An arginine on one of the target's strands makes a good landmark, because our starting antibody meets it with backbone hydrogen bonds from two neighboring aromatic residues. The target is a Paniceae protein annotated as "retrovirus-related Pol polyprotein from transposon TNT 1-94-like beta-barrel domain-containing protein".

Here is the target sequence: MKRSDPNSCVAERDTIEEEKRSGEWYVATGAAHHATWKRDLFSNLVDVENDGLCVHAADGTPMPVCGRGDVVTDDVVLPDVYYVPRLCTNLVSVGQLAGLDYCVGFGRGACVISSAAGTVVGRAHARGDGLYEVDFLRVPLGMP

And here is the starting antibody Fv: VH: EVQLVESGGGLVQPGGSLRLSCAASGLTFSGKIMRWVRQAPGKGLEWVSLIYADGAADYADSVKGRFIISRHNSKNILYLQMNSLRAEDTAVYFCARKLSKGSAEVWGQGTAVTVSA VL: DIQLTQSPSFLSASVGDRVTITCRASQGIYLALAWYQQKPGRAPKLLIYAANKLQSGVPSRFSGSGSGTVFTLTISSLQPEDFATYYCQQYWLPPYTFGQGTKLEIK

Folding the sequences together gives this model.
Amino acid sequence: MKRSDPNSCVAERDTIEEEKRSGEWYVATGAAHHATWKRDLFSNLVDVENDGLCVHAADGTPMPVCGRGDVVTDDVVLPDVYYVPRLCTNLVSVGQLAGLDYCVGFGRGACVISSAAGTVVGRAHARGDGLYEVDFLRVPLGMP
Amino acid sequence: EVQLVESGGGLVQPGGSLRLSCAASGLTFSGKIMRWVRQAPGKGLEWVSLIYADGAADYADSVKGRFIISRHNSKNILYLQMNSLRAEDTAVYFCARKLSKGSAEVWGQGTAVTVSA
Amino acid sequence: DIQLTQSPSFLSASVGDRVTITCRASQGIYLALAWYQQKPGRAPKLLIYAANKLQSGVPSRFSGSGSGTVFTLTISSLQPEDFATYYCQQYWLPPYTFGQGTKLEIK
Repeated sequence: MKRSDPNSCVAERDTIEEEKRSGEWYVATGAAHHATWKRDLFSNLVDVENDGLCVHAADGTPMPVCGRGDVVTDDVVLPDVYYVPRLCTNLVSVGQLAGLDYCVGFGRGACVISSAAGTVVGRAHARGDGLYEVDFLRVPLGMP
Repeated sequence: EVQLVESGGGLVQPGGSLRLSCAASGLTFSGKIMRWVRQAPGKGLEWVSLIYADGAADYADSVKGRFIISRHNSKNILYLQMNSLRAEDTAVYFCARKLSKGSAEVWGQGTAVTVSA
Repeated sequence: DIQLTQSPSFLSASVGDRVTITCRASQGIYLALAWYQQKPGRAPKLLIYAANKLQSGVPSRFSGSGSGTVFTLTISSLQPEDFATYYCQQYWLPPYTFGQGTKLEIK
């Protein structure tokens, strides 16, 4: 589960190499939950006291979840996101969107995210490396 | 130096067609959102169309079905095909690259379109 | 469609004044709002994005505030070069509409 101090949400993690971090969001079919490393994107972040909750990197390394809340930026509005300071990227979970009855479609180098009513709420484009970089994703927090 | 230059504007009769071009130098369109914005004489700015990185497009209701935005990424040229032109399409048309991480927002100087009998 | 209404439509002020322009959206747009300055015969210039973030190269006397439906652009100490028309634009949902504009005249 953990390889380090259960209080790994403390300030020293802010010195993780910034050059390896991406400010972009990526659509991740393998992510169980939306997650971001950037604390300042949250509108209502609540710190998590449970030291057992982690997300796992591709290599299996556990990364503590240090909070949860809603993310509000100009391009990304997303409910119920984990604050994971050790992440190197920001992740949109397909499973979490599907659980809210959003349709996530892939094809022709695009990922299109639509509400149950068919309204397009998000788009991501395929990069040369096969990752899908979010152009915008605007999931209303109170469901219009 | 980073520049966008529009061309292809001119005088055209109602019902006619015109194709605007927007050529880039010192910047790239690939992976970027590009857009057209117009301004009628003495009036405010009106968003016309936007093309996403994946090539999909959105249009203002007033031009949907008549205008087609497209781009050629390797040539760094953005196009606006304007069909079934109307007097209310008279405007200066600007192309712009939307602000994104690592890339500044850039605007062209505009090209004038006049639709008149 | 999301309508943006700016107030005032016309504003006259003196050099050194604090000026505030308001943009009201017809529905919530969170932080998806930009402010533009346009001088006669020129292309618009981005001043503020994400409601409150200052674009690189824009003087610090410009600031933006607000979220949801009501937004303001403030010029803290008006300069002669600030004579222009100011527009807000929402980018929450297409069509990505502009406000009708506010023409700022400097006495």

Antibody residues carry HC or LC, for heavy or light chain, and unlabeled residues are the target's. Numbering is sequential along each chain. Every structure and outcome here is computed rather than measured.

Our arginine is Arg138, and its partners are LC Tyr91 and LC Trp92. The LC also covers Val72 through Asp74, while the second HC loop lies across Arg123, His125 and Phe136.

We begin with LC Y30F and LC Y49K. LC Tyr30 rests against Val72, Val77 and Leu141, hydrogen bonding to the Leu141 backbone, while LC Tyr49 grazes Asp74. Predicted binding is sharply reduced. The phenylalanine keeps the packing but loses the hydrogen bond, and LC Leu31 loses its contacts. These losses may outweigh the lysine's new salt bridge to Asp74.

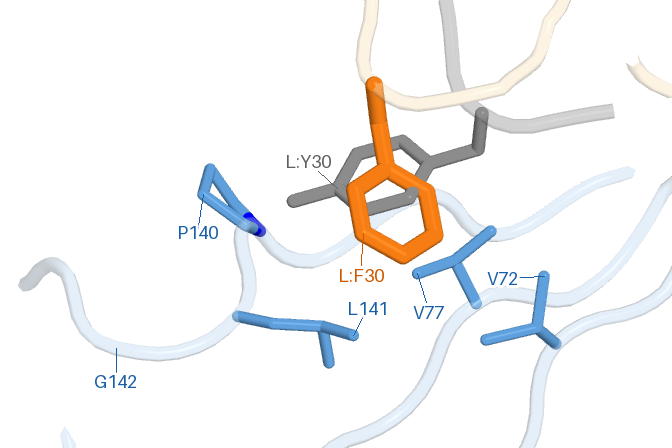
LC Y30F beside Val72, Val77 and Leu141, with the old side chain gray, the new one orange and target residues blue. Here and below, any dashes link polar atoms that lie close in one sampled model; the discussion ignores those that don't recur across predictions.

Back on the starting design, we try LC A50H and LC Y91H. Both original residues touch Asp74, and the tyrosine also hydrogen bonds to it. The modelled interface deteriorates badly. No reliable binding arrangement emerges, so crowding around Asp74 is only a guess.

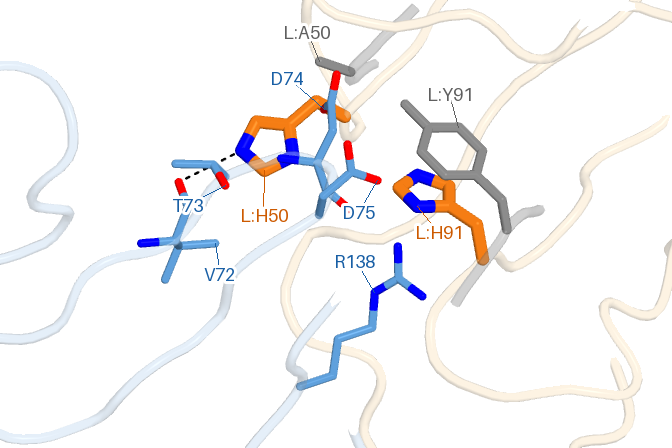
LC Y91H and LC A50H near Asp74, Asp75 and Arg138.

Next come HC A53P and LC A32V. The HC alanine touches His125, and the LC alanine just brushes Asp74. This pair is predicted to be helpful and becomes the current lead. Proline adds contact with Asp135, while valine lightly meets Thr73, Asp74 and Arg138. Either may be filling spare room.

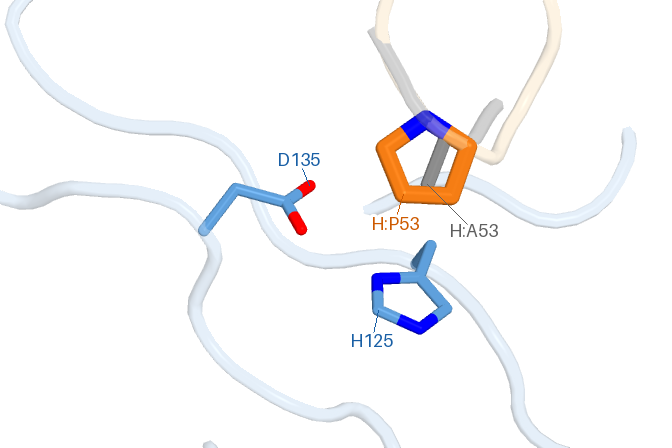
HC A53P beside His125 and Asp135.

Now consider HC A56D with LC V32R. The alanine skims Arg123, and the valine has those light contacts we just saw. The variant is expected to hurt greatly. It cannot be placed confidently on the target, perhaps because a long, positive side chain fits poorly beside Arg138.

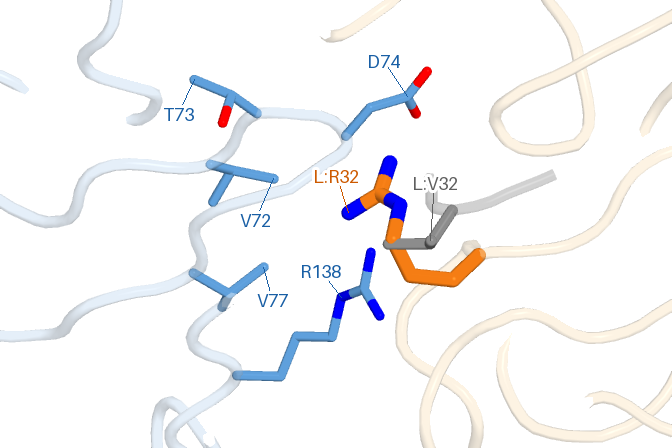
LC V32R near Thr73, Asp74 and Arg138.

In the third LC loop, LC L93F and LC Y96F replace residues that scarcely reach Val120 and Arg138, respectively. Predicted binding is essentially unchanged, so the current lead stays. LC Phe93 meets Thr119 and LC Phe96 finds no stable partner, suggesting that both positions are peripheral.

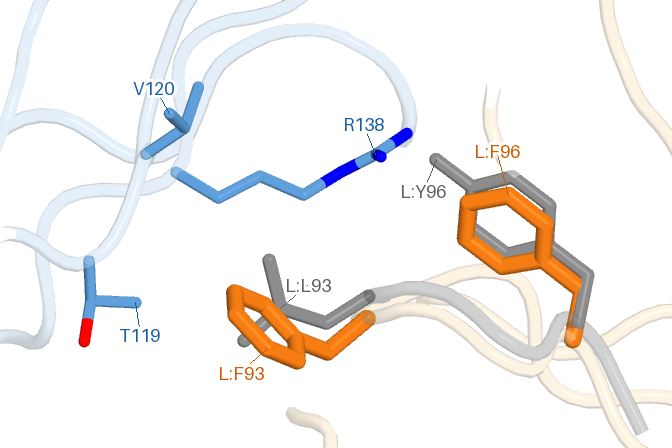
LC L93F and LC Y96F with Thr119, Val120 and Arg138.

What about HC P53Y with LC Y30L? The proline contacts His125 and Asp135. The tyrosine now lies against Pro140 and Leu141, with its hydrogen bond intact. Together, the replacements are predicted to weaken binding considerably. The antibody shifts, leaving HC Tyr53 with only His125 and LC Leu30 with only Pro140. Losing the Leu141 bond is again a plausible cause, though the bulky new tyrosine could contribute.

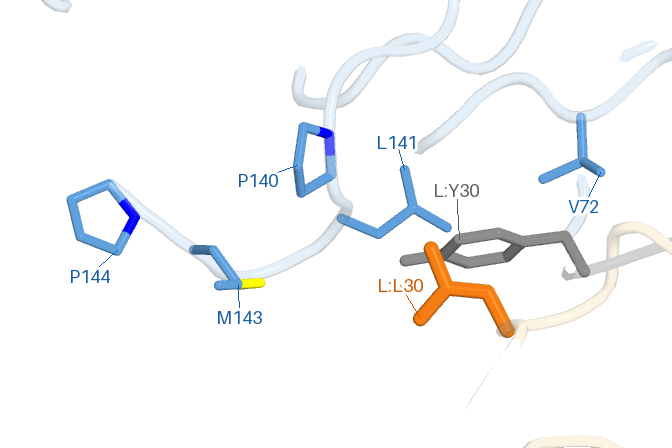
LC Y30L near Val72, Pro140 and Leu141.

HC D54K and LC Y91D both change charge. The aspartate touches Ala110 and forms a salt bridge with Arg123, but sits near the negative Asp135. The tyrosine engages Asp74 and Arg138. The pair is predicted to be harmless, though no better, and is left behind. The lysine meets His125, and LC Asp91 keeps only the backbone bond to Arg138. HC Asp58 takes over the Arg123 salt bridge, which may compensate.

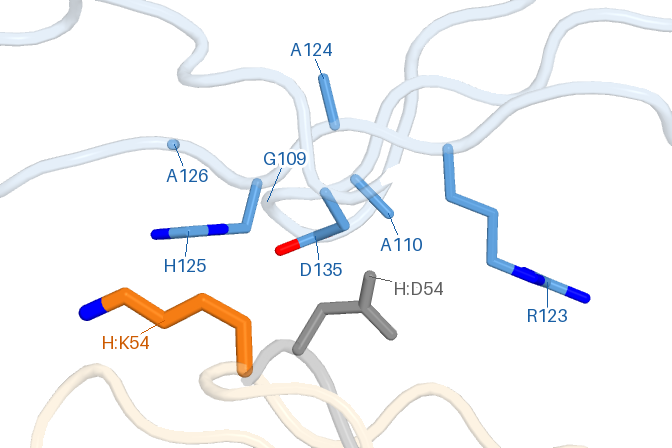
HC D54K among Ala110, Arg123, His125 and Asp135.

HC K32Y, in the first HC loop, replaces a lysine with no lasting target contact. The modelled interface improves, and we keep this replacement. The tyrosine has no steady partner either. LC Tyr30 regains contact with Val72, but the contacts offer no direct explanation.

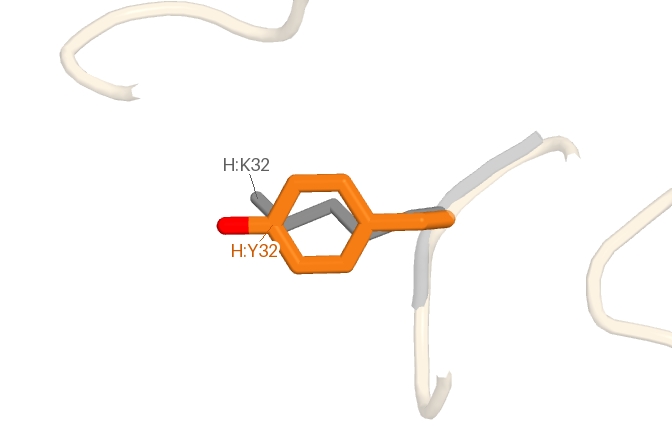
HC K32Y, with no target residue close enough to draw.

We turn to HC G31F and LC L31V. The glycine grazes His125, while the leucine covers Val72, Thr73 and Asp74. Predicted binding is reduced. The phenylalanine finds nothing steady to hold, and valine keeps only Val72 and Thr73. The shorter side chain may fill that patch less well, or the HC loop may prefer glycine's flexibility.

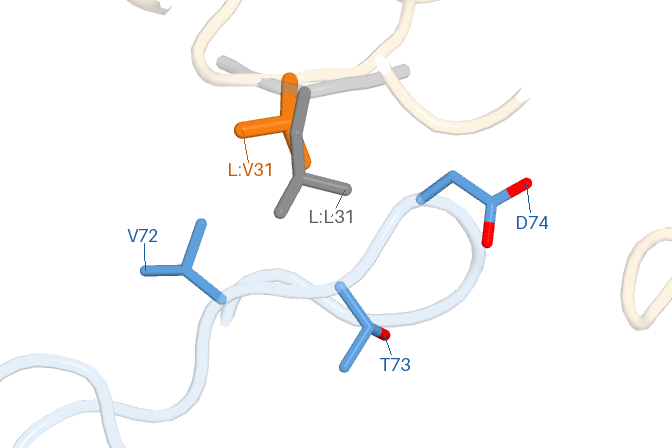
LC L31V beside Val72, Thr73 and Asp74.

HC Y52F removes just a hydroxyl from the ring lying against Arg123 and Phe136. This is predicted to be harmful. The ring keeps both partners and adds Asp135, yet LC Trp92 loses its backbone bond to Arg138. Possibly the hydroxyl helps set how the whole antibody sits.

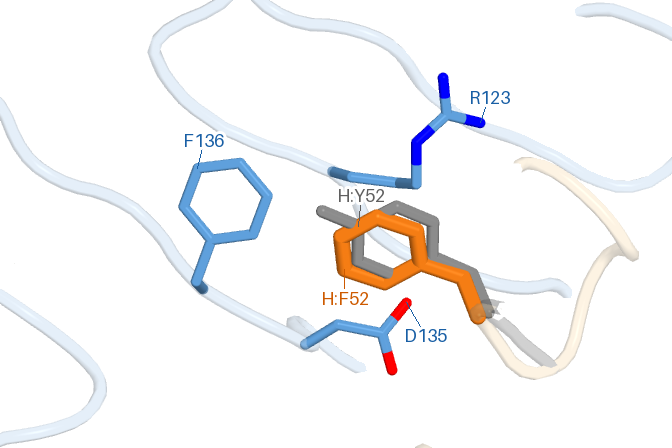
HC Y52F with Arg123, Asp135 and Phe136.

Now take HC A56G and LC L31I. The alanine barely reaches Arg123, and the leucine still spans Val72 through Asp74. This variant is predicted to strengthen binding and becomes the current lead. Glycine still skims Arg123, and HC Tyr52 gains Asp135. Isoleucine gives up Asp74 just as valine does, so that loss alone cannot explain the valine variant's setback. A snugger hydrophobic fit or a freer HC loop could account for the gain.

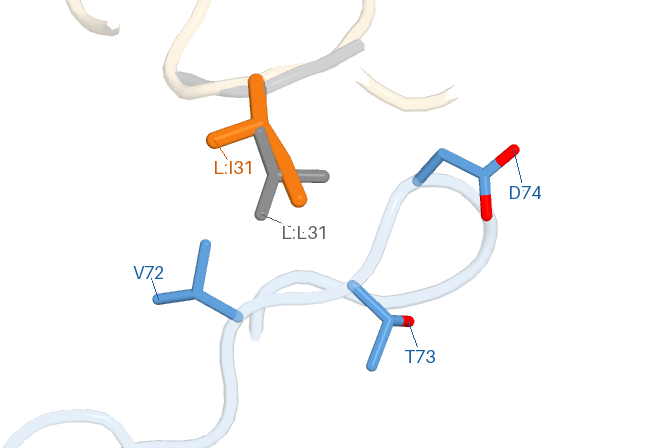
LC L31I beside Val72, Thr73 and Asp74.

HC Y52L removes the ring touching Arg123, Asp135 and Phe136, while LC A50W adds one where alanine meets Asp74. Predicted binding falls steeply. There is no trustworthy arrangement to inspect, but lost aromatic packing and crowding at Asp74 are both reasonable suspects.

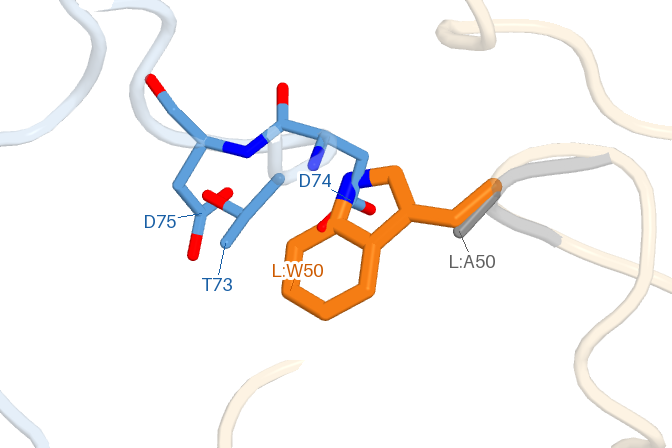
LC A50W laid onto the earlier design's pose, near Thr73, Asp74 and Asp75.

Next we have HC P53Q and LC W92Y. Proline touches His125 and Asp135, and tryptophan lies against Val77 and Arg138. The modelled interface holds about level, so neither is kept. Glutamine retains His125 and hydrogen bonds to Asp135. Tyrosine loses Val77 but preserves the packing and backbone bond at Arg138, so gains and losses may cancel.

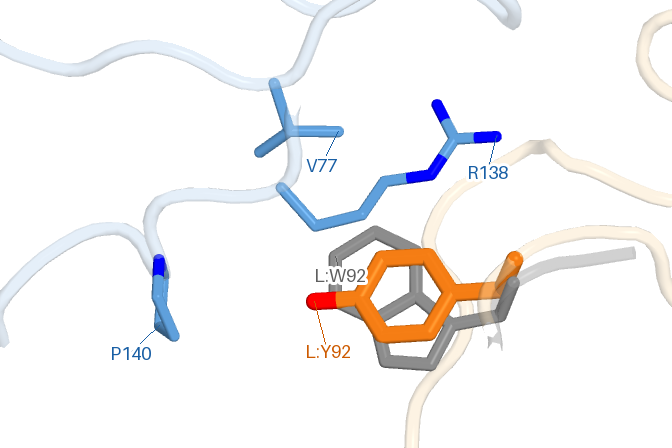
LC W92Y near Val77, Arg138 and Pro140.

HC M34V and HC D58E alter two residues without persistent target contacts. They are expected neither to help nor to hurt, and the current lead stands. Neither new side chain engages the target, which probably explains the result.

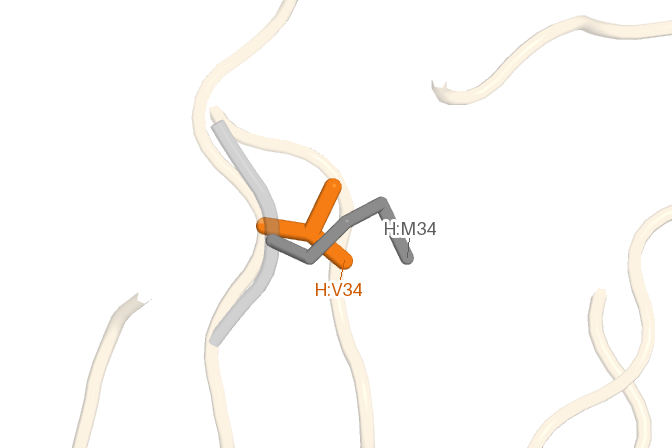
HC M34V, with no target residue near enough to show.

The best design overall carries HC K32Y, HC A53P, HC A56G, LC L31I and LC A32V. Its interface is confidently modelled, and its predicted binding is much improved over the start.

Here is its sequence: VH: EVQLVESGGGLVQPGGSLRLSCAASGLTFSGYIMRWVRQAPGKGLEWVSLIYPDGGADYADSVKGRFIISRHNSKNILYLQMNSLRAEDTAVYFCARKLSKGSAEVWGQGTAVTVSA VL: DIQLTQSPSFLSASVGDRVTITCRASQGIYIVLAWYQQKPGRAPKLLIYAANKLQSGVPSRFSGSGSGTVFTLTISSLQPEDFATYYCQQYWLPPYTFGQGTKLEIK

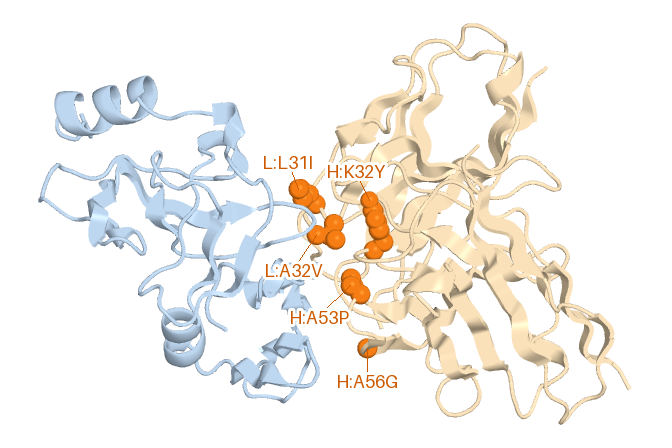
The whole final complex, with the target pale blue, the antibody pale orange and side chains that differ from the start as orange spheres.

So what does this target want? On the LC, the predictions favor Tyr30, whose hydroxyl can reach the target's Leu141 backbone, and aromatics at LC 91 and 92 beside Asp74 and Arg138, although the backbone bonds there survive other side chains. They also favor aliphatic packing from LC Ile31 and LC Val32, with a small LC Ala50 against Asp74.

On the other side, they favor HC Tyr52, hydroxyl included, across Arg123 and Phe136, and HC Tyr32 outside the direct contacts. Only these two preferences rest on single replacements. Proline or glutamine at HC 53 appears to suit His125 and Asp135, with glycine at HC 56. Salt bridges complete the modelled interface: HC Asp54 to Arg123, HC Lys98 to Asp75 and HC Lys101 to Glu133.

The paired variants suggest avoiding large side chains at LC 50, arginine at LC 32, and anything that gives up the hydrogen bond to Leu141.